# A helical minibinder against a DUF1819 family protein

Target, a DUF1819 family protein from Enterobacterales: MRYARTIRWRIEGLGDEFMTDLLAASERAYVQMLMMSLLIHSPVVADFMRHTLAEARRTYKPALTADAWSEFYDTRVRAYAELGGFSDSTVKKMGNNAIKALVDSGYLSDSRTKKIQPVYLMPEVKDWLVRLGREDLIEVMECTI

Starting binder, 78 residues: SALERLIDSAFRNLNDVVEDVDLDDDQKEKVEIAFEAYDEYEKAVKSGEHLSKFEKRLVLLLLNDATDYIAFGGDEAQ

A model of the two together, with the target as the first chain:
């Protein structure tokens, strides 16, 4: 594959065995391994799941609100001043892409209604999280706090 | 197929992400590689060429990597 050597940011740091398993995975495991790789490299998305999505599930909310990302991000900016340098349009694009990732991996029904859906991690995905020393992400990805 | 729908969705999303954005050189490179991969994929699908699951998954991975790099992890130092 002539393109495989250009994937450096998200997957290469996880090693050749991970890439092989990812490309050969079942459909459910594939989307979960993609989400796992995103969370490892983008802590803000993991924090959104940990604080906003898990709380919504714990309090039996049927869906995320339209403002869920912006309210989450405002809280982070107050805690970490270095995040205050991004424009409103950049923060909105971050949120839209976080929501899309949650839809594609099965946590949300679609980008419009954002109905919250249960996700059960495939055993091979849990095994990879353990192997990578990221057992903390198992709770995040299963929304168990 | 579900995989082909994901690829088309990722392509549209990458176009949305780059709209009206001044990309740095590293971001431009990732976008160019991802769009080149999608163009080859689209040509193969239109011509009836068989693409393996591995080839399709690689196209999806390139599109998502570019999107995530721009949306979450872009850095002028990289």
């Amino acid at each position: 594959m002539r393109y495989a050597r250009t994937i450096r940011w998200r997957i290469e740091g996880l090693g050749d065995e991970f890439m092989t398993d990812l490309l050969a995975a079942s459909e459910r495991a594939y989307v979960q391994m993609l989400m796992m790789s995103l969370l490892i490299h983008s802590p803000v998305v993991a924090d959104f799941m940990r604080h906003t999505l898990a709380e919504a599930r714990r309090t039996y909310k049927p869906a995320l609100t339209a403002d869920a990302w912006s309210e989450f991000y405002d809280t982070r900016v107050r805690a970490y001043a270095e995040l205050g340098g991004f424009s409103d349009s950049t923060v909105k694009k971050m949120g839209n892409n976080a929501i899309k990732a949650l839809v594609d991996s099965g946590y949300l029904s679609d980008s419009r209604t954002k109905k919250i859906q249960p996700v059960y991690l495939m055993p091979e995905v849990k095994d990879w999280l353990v192997r990578l020393g990221r057992e903390d992400l198992i709770e995040v990805m299963e929304c168990t706090i | 197929s579900a995989l082909e729908r994901l690829i088309d969705s990722a392509f549209r999303n990458l176009n949305d992400v780059v709209e009206d954005v001044d990309l740095d050189d590293d971001q431009k490179e990732k976008v160019e590689i991802a769009f080149e991969a999608y163009d080859e994929y689209e040509k193969a699908v239109k011509s009836g060429e068989h693409l393996s699951k591995f080839e399709k998954r690689l196209v999806l991975l390139l599109l998502n990597d570019a999107t995530d790099y721009i949306a979450f992890g872009g850095d002028e130092a990289q």

The site was mostly helical, running from the target's N-terminal residues, past Leu23, Tyr30 and Leu38, to the stretch from Lys93 to Asp104. The binder met it with three helices. All structures and outcomes here were computed, not measured, and real binding may differ. Each mutant was made from the running best, initially the starting binder, and compared with it.

## The rim of the site

The first mutant was E19D/E55K. The binder's loop residue Glu19 had a backbone hydrogen bond to target Lys93, while Glu55 in helix 3 had no lasting contact. Predicted binding was essentially unchanged, and neither replacement was kept. Asp19 only grazed Lys93, Lys55 found no partner, and helix 2 lost contacts with target Arg2, Tyr3 and Thr6, which suggested some tolerance at these edges.

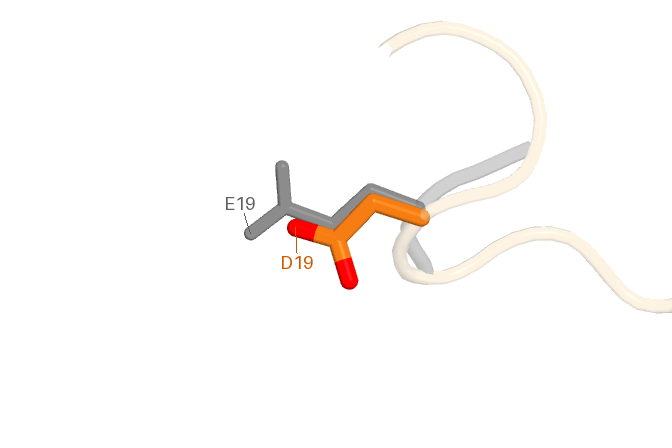
E19D with no target residue near enough to draw; close-ups show the old side chain in gray, the new in orange and target residues in blue. Here and below, any dashes link polar atoms that lie close in one sampled model; the text counts only contacts that most of the models share.

L6E/F54E put acids in place of Leu6 in helix 1, which lay against target Asp104, and Phe54 in helix 3, which lay against target Leu23. The predicted effect was neutral, so the running best stood. Glu6 left Asp104, while Glu54 still touched Leu23. New contacts from binder Glu36 to target Tyr3 and binder Arg57 to target Glu27 may have offset the loss.

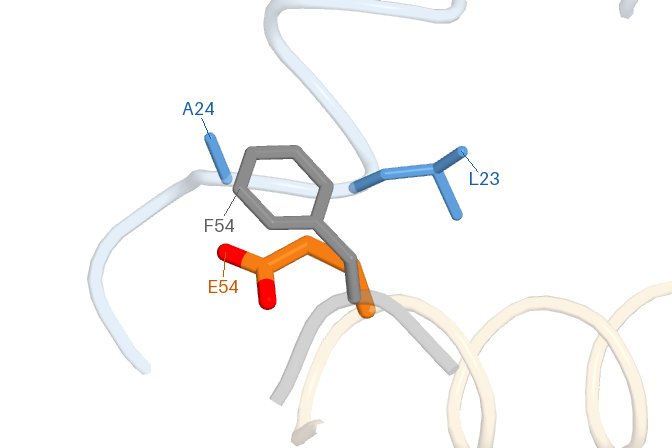
F54E beside target Leu23 and Ala24.

## Helix 3 and its flanking helices

R57W replaced an arginine that hydrogen-bonded to the backbone of target Leu23 and Ala25, rested against Leu23 and Tyr30, and bonded to Tyr30 through its own backbone. The modelled interaction became much weaker, and the mutant was dropped. The binder could no longer be placed reliably, probably because a rigid indole cannot match arginine's reach and multiple hydrogen-bond donors.

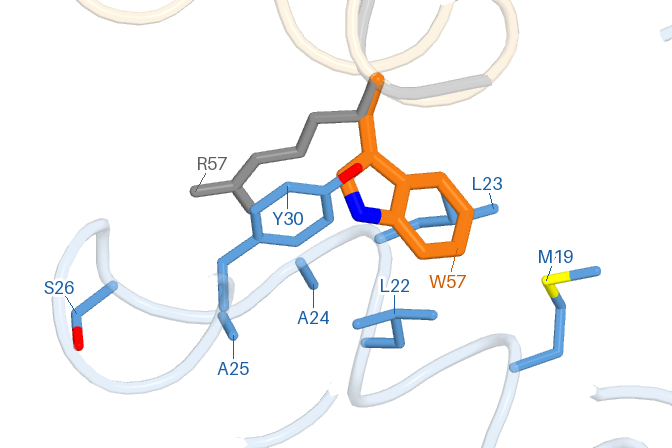
R57W laid onto the earlier design's pose, with target Leu23, Ala25 and Tyr30.

Binder Phe72 sat in a pocket formed by target Leu38, Ser42, Val44, Val45, Met94, Asn97 and Ala98. With F72T, predicted binding was far weaker, and phenylalanine stayed. No dependable arrangement emerged. Small, polar threonine would presumably leave this largely hydrophobic pocket unfilled.

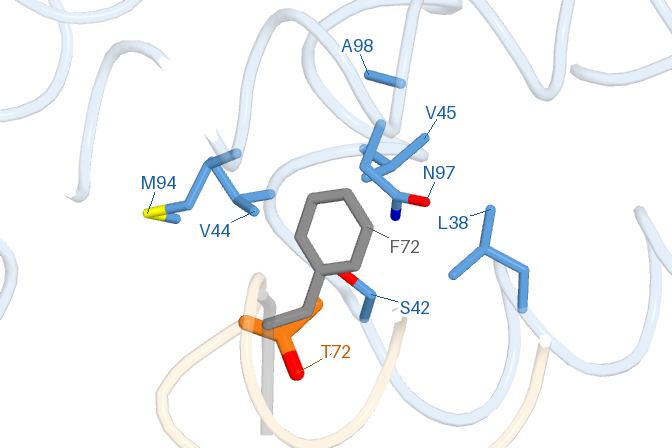
F72T among target Leu38, Val44, Val45 and Met94.

A37V/R57L changed Ala37 in helix 2, which touched target Tyr3, together with the arginine at target Leu23, Ala25 and Tyr30. The predicted effect was negative, and the pair was discarded. The binder's position became uncertain. Leucine's lack of side-chain hydrogen bonds was a plausible cause, though the larger valine may have contributed.

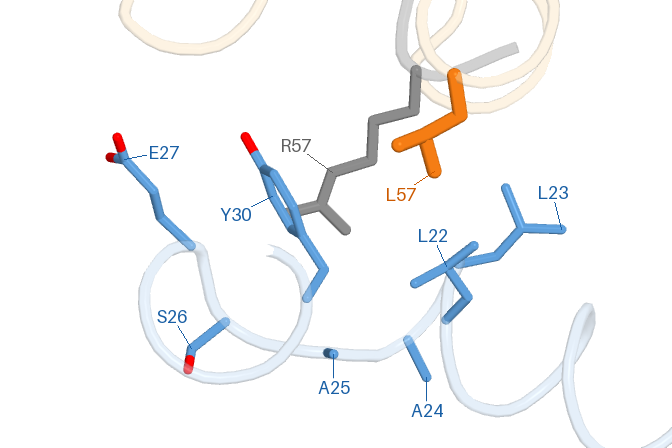
R57L near target Leu23, Ala25 and Tyr30.

Binder Leu61 faced a hydrophobic patch of target Ile7, Met19 and Leu22. L61M left the modelled interaction about as strong as before and was not adopted. Methionine also reached target Leu23 and Tyr30, but binder Asp65 and Asp68 lost their bonds to target Arg10, and binder Tyr69 left target Trp9. The gains and losses may have cancelled.

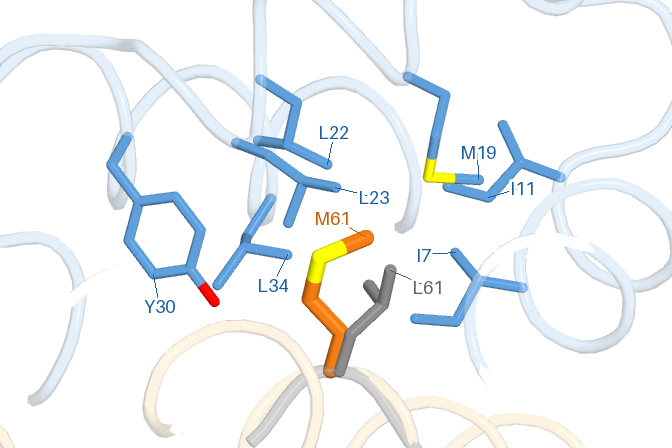
L61M with target Ile7, Met19, Leu22, Leu23 and Tyr30.

In helix 1, N13L replaced an asparagine that hydrogen-bonded to target Asn97 and leaned on Lys100. Predicted binding was weaker, so asparagine remained. The complex had no trustworthy geometry. Leucine is similar in size to asparagine, which pointed to the amide's hydrogen bonding as the missing ingredient.

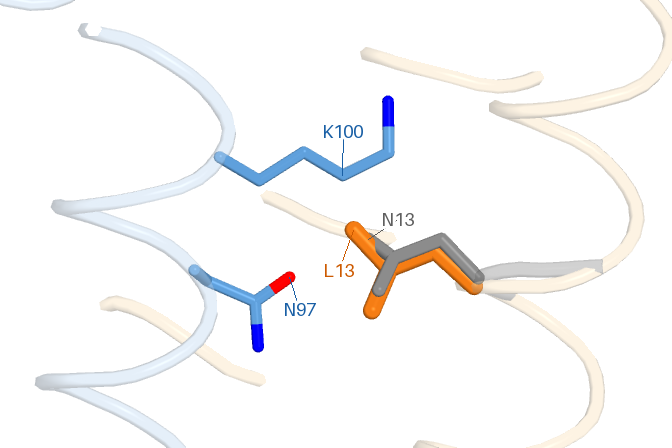
N13L laid onto the earlier design's pose, beside target Asn97 and Lys100.

L61V shortened the leucine facing target Ile7, Met19 and Leu22. The modelled interaction grew much stronger, and this mutant became the running best. Val61 touched target Ile11, Met19, Leu22 and Tyr30, and binder Arg57 gained a salt bridge to target Glu27. Binder Glu40, Leu58 and Asp65 lost contacts with target Arg2, Tyr3 and Arg10, respectively. Compact valine may have let helix 3 settle better than leucine or methionine did.

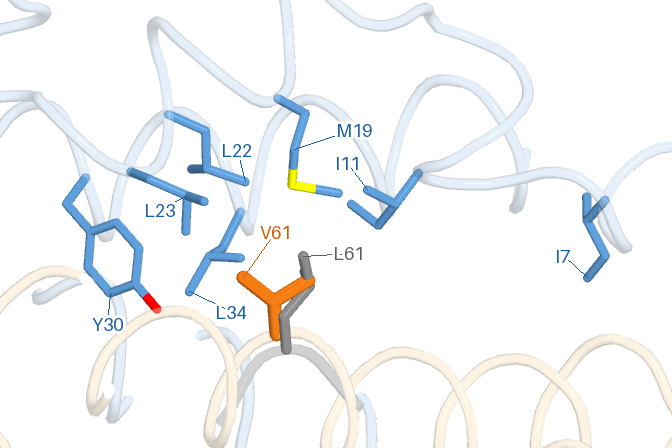
L61V with target Ile11, Met19, Leu22 and Tyr30.

Next came F54P, where the binder's ring had rested on target Leu23. Its predicted effect was positive, and it joined L61V in the running best. Pro54 only brushed target Met1 and Leu23, while binder Leu58 regained target Tyr3. Proline often suits the start of a helix and may have steadied helix 3; its own contacts hardly explained the gain.

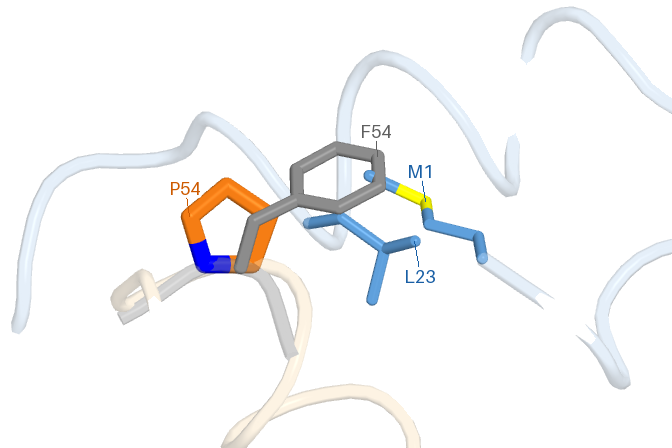
F54P beside target Met1 and Leu23.

L3A trimmed a helix 1 leucine that made only glancing contact with target Tyr30. Predicted binding was much weaker, and the replacement was rejected. Ala3 had no regular target partner, and binder Leu60 lost target Leu34. Such small changes did not readily explain the drop, although Leu3 may have supported the binder's own helix packing.

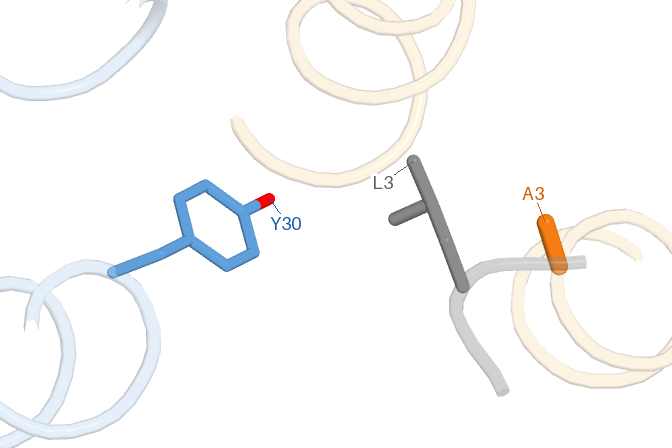
L3A near target Tyr30.

## The end of helix 3 and the target's Asn97 face

F72W enlarged the binder's ring in the pocket around target Leu38, Val45 and Met94. The predicted effect was strongly negative, leaving the running best in place. No reliable complex was obtained. Taken with the threonine mutant, this suggested a pocket that needed filling but had little spare room.

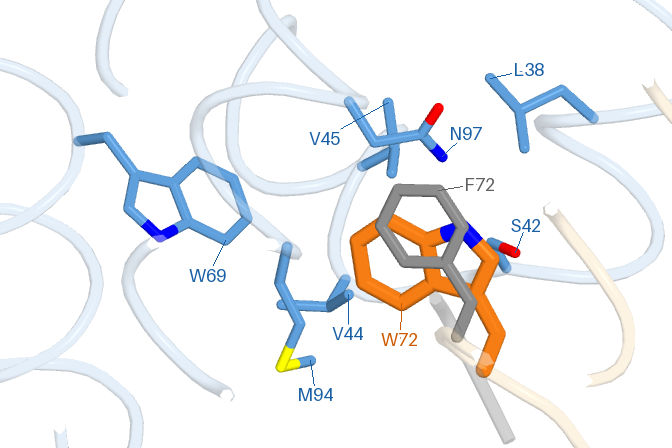
F72W among target Leu38, Val45, Trp69 and Met94.

The neighbouring binder residue, Ala71, touched target Asn97. A71L made the modelled interaction far weaker and was set aside. Leu71 also reached target Lys93 and Met94, but the binder shifted. Its Asp20 gained a salt bridge to Lys93, while Ser9 lost target Lys100, and Ala37 and Glu40 lost target Tyr3. The added bulk probably levered the binder away from its earlier seat.

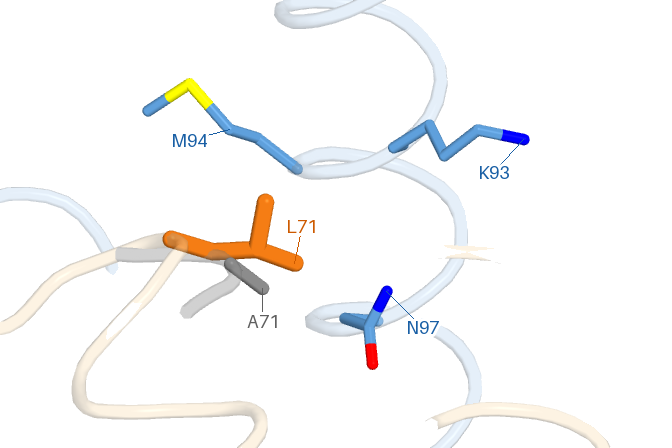
A71L with target Lys93, Met94 and Asn97.

A71N put a polar side chain at the same spot against target Asn97. Predicted binding was weaker, and alanine was retained. Asn71 kept that contact, but binder Glu40 lost its hydrogen bond to target Tyr3. Since both a polar and a hydrophobic replacement fell short, size seemed to be the constraint.

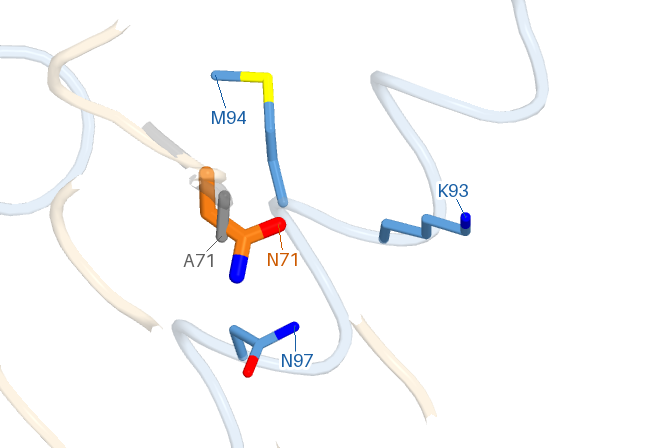
A71N with target Lys93, Met94 and Asn97.

## Positions on either side of the site

V17Y/P54M changed Val17 in helix 1, which skimmed target Lys93 and Asn97, and Pro54, which lightly touched target Met1 and Leu23. The pair had a large negative predicted effect and was not kept. Tyr17 lay along Lys93 and hydrogen-bonded to its backbone, Met54 met Leu23, and binder Asp20 and Asn97's neighbour across the interface, binder Asp68, gained contacts with Lys93 and Asn97, respectively. However, binder Ser9 lost target Lys100 and binder Leu60 lost target Leu34. Either the added bulk or the missing proline could have been responsible.

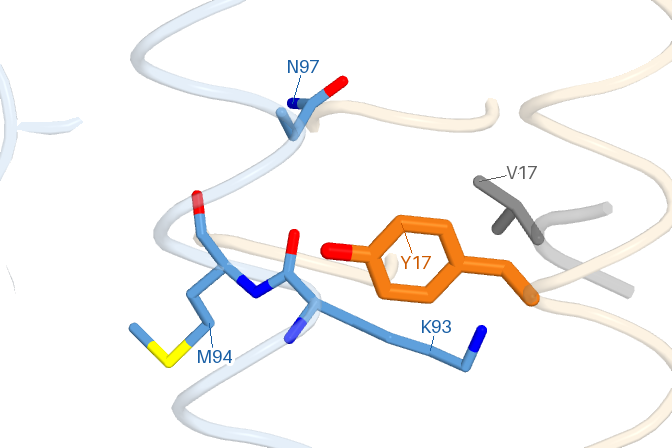
V17Y with target Lys93, Met94 and Asn97.

In L6T/L58T, threonines replaced binder Leu6, against target Asp104, and Leu58, against target Met1 and Tyr3. The modelled interaction weakened sharply, and both leucines stayed. Thr6 had no stable contact and Thr58 kept only Tyr3. Binder Ser9, Leu60 and Phe72 lost target Lys100, Leu34 and Val44, respectively. The Asp104 contact had been lost without net cost in L6E/F54E, so reduced packing at position 58 or threonine's poor helix propensity seemed likelier causes, though neither was isolated.

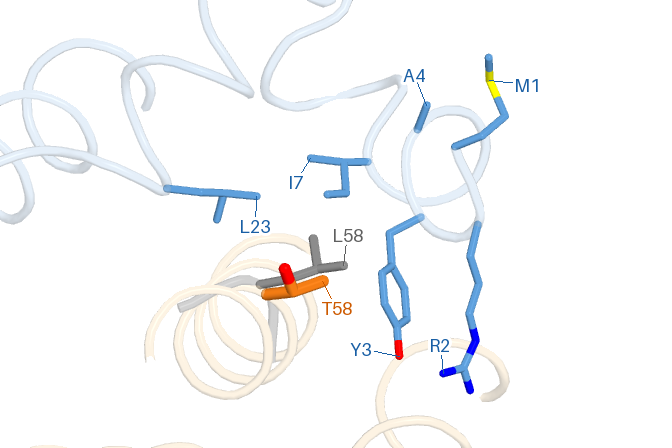
L58T near target Met1, Tyr3 and Ala4.

## Along helix 3

D68N/Y69G altered binder Asp68, which by then lay against target Leu38, and Tyr69, which no longer had a persistent contact. Predicted binding was stronger, and both replacements entered the running best. Asn68 kept Leu38, Gly69 touched nothing consistently, and binder Phe72 lost target Val44. The contacts did not account for the gain. Removing a charge beside a leucine may have helped, as may removing an unused ring.

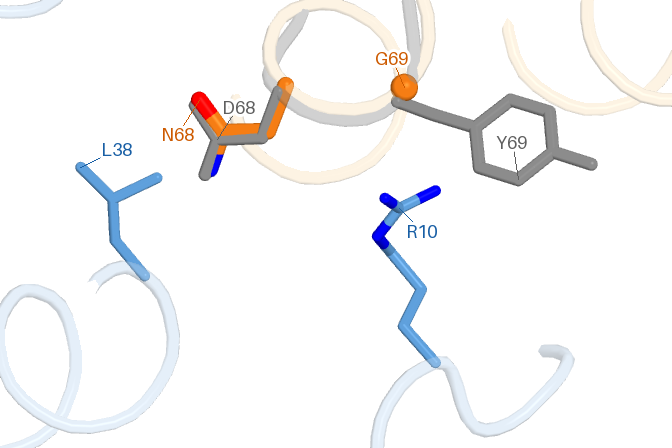
D68N/Y69G with target Arg10 and Leu38.

F72A cut the binder's ring to a methyl group where it had met target Leu38, Ser42, Val45, Met94, Asn97 and Ala98. The predicted effect was severely negative, and the mutant was discarded. The binder's placement was again unreliable, consistent with an emptied pocket.

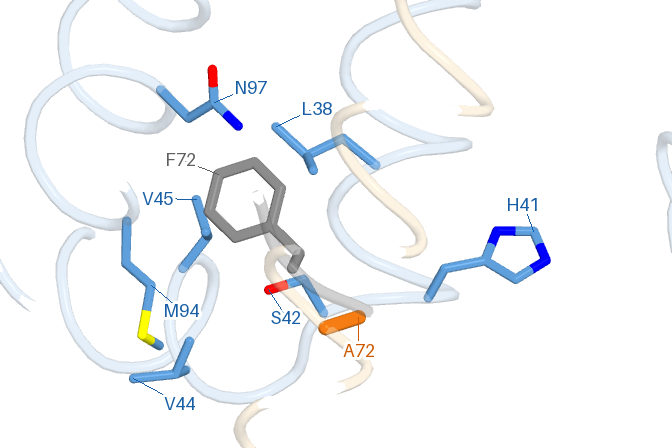
F72A among target Leu38, Ser42, Val45 and Met94.

R57W was then made in the newer background, where Arg57 had a salt bridge to target Glu27 alongside its contacts with Leu23, Ala25 and Tyr30. Predicted binding was again far weaker, and arginine stayed. No credible arrangement was found, suggesting that the accumulated replacements could not compensate for the lost polar network.

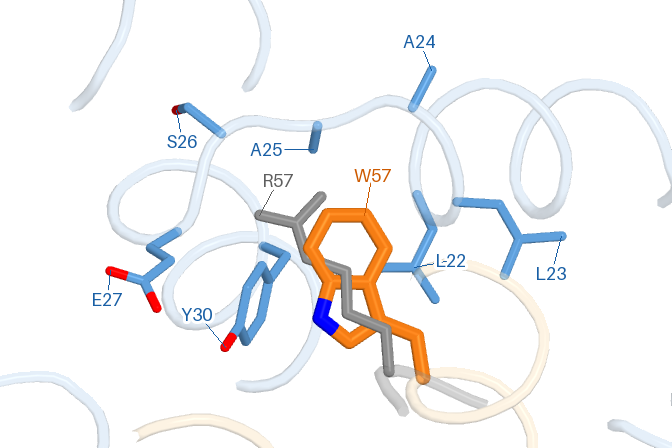
R57W near target Leu23, Ala25, Glu27 and Tyr30.

## What this target wants from a binder

The best design overall carried F54P/L61V/D68N/Y69G. Its predicted binding was much stronger than the starting binder's, and its interface was modelled with confidence.

Final binder: SALERLIDSAFRNLNDVVEDVDLDDDQKEKVEIAFEAYDEYEKAVKSGEHLSKPEKRLVLVLLNDATNGIAFGGDEAQ

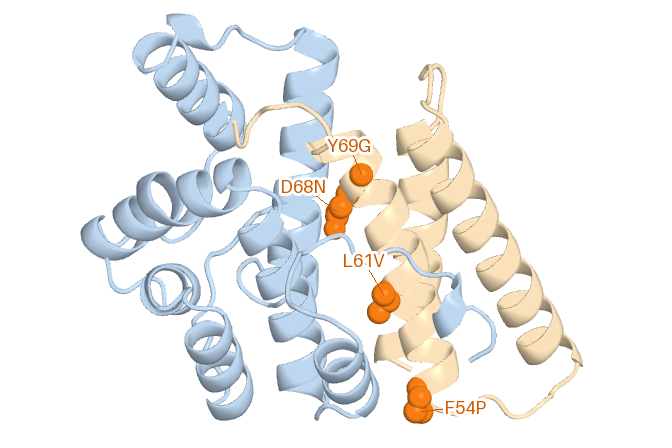
The final complex, with the target in pale blue, the binder in pale orange and side chains that differ from the start as orange spheres.

The predictions favored two anchors on binder helix 3. One was Arg57, hydrogen-bonding to the backbone of target Leu23 and Ala25, lying against Tyr30 and pairing with Glu27. The other was Phe72, which fitted the pocket at target Leu38, Val45 and Met94, where smaller and larger side chains both fared poorly.

Around these anchors, the predictions favored a compact hydrophobic valine at binder position 61, beside target Leu22, proline at 54 and a small alanine at 71. Asn68 and Gly69 were supported only as a pair. In helix 1, they favored a hydrogen-bonding Asn13 opposite target Asn97 and a leucine at position 3. The final model also had binder Leu58, Leu62 and Glu40 against target Tyr3, and Ser9 bonded to target Lys100, though none was tested alone.

The replacements to avoid, by these predictions, were those that removed the polar groups at binder positions 13 or 57, resized the ring at 72, added bulk at 71 or trimmed Leu3. Extra local contacts were a poor guide, since several mutants gained them while losing others across the site.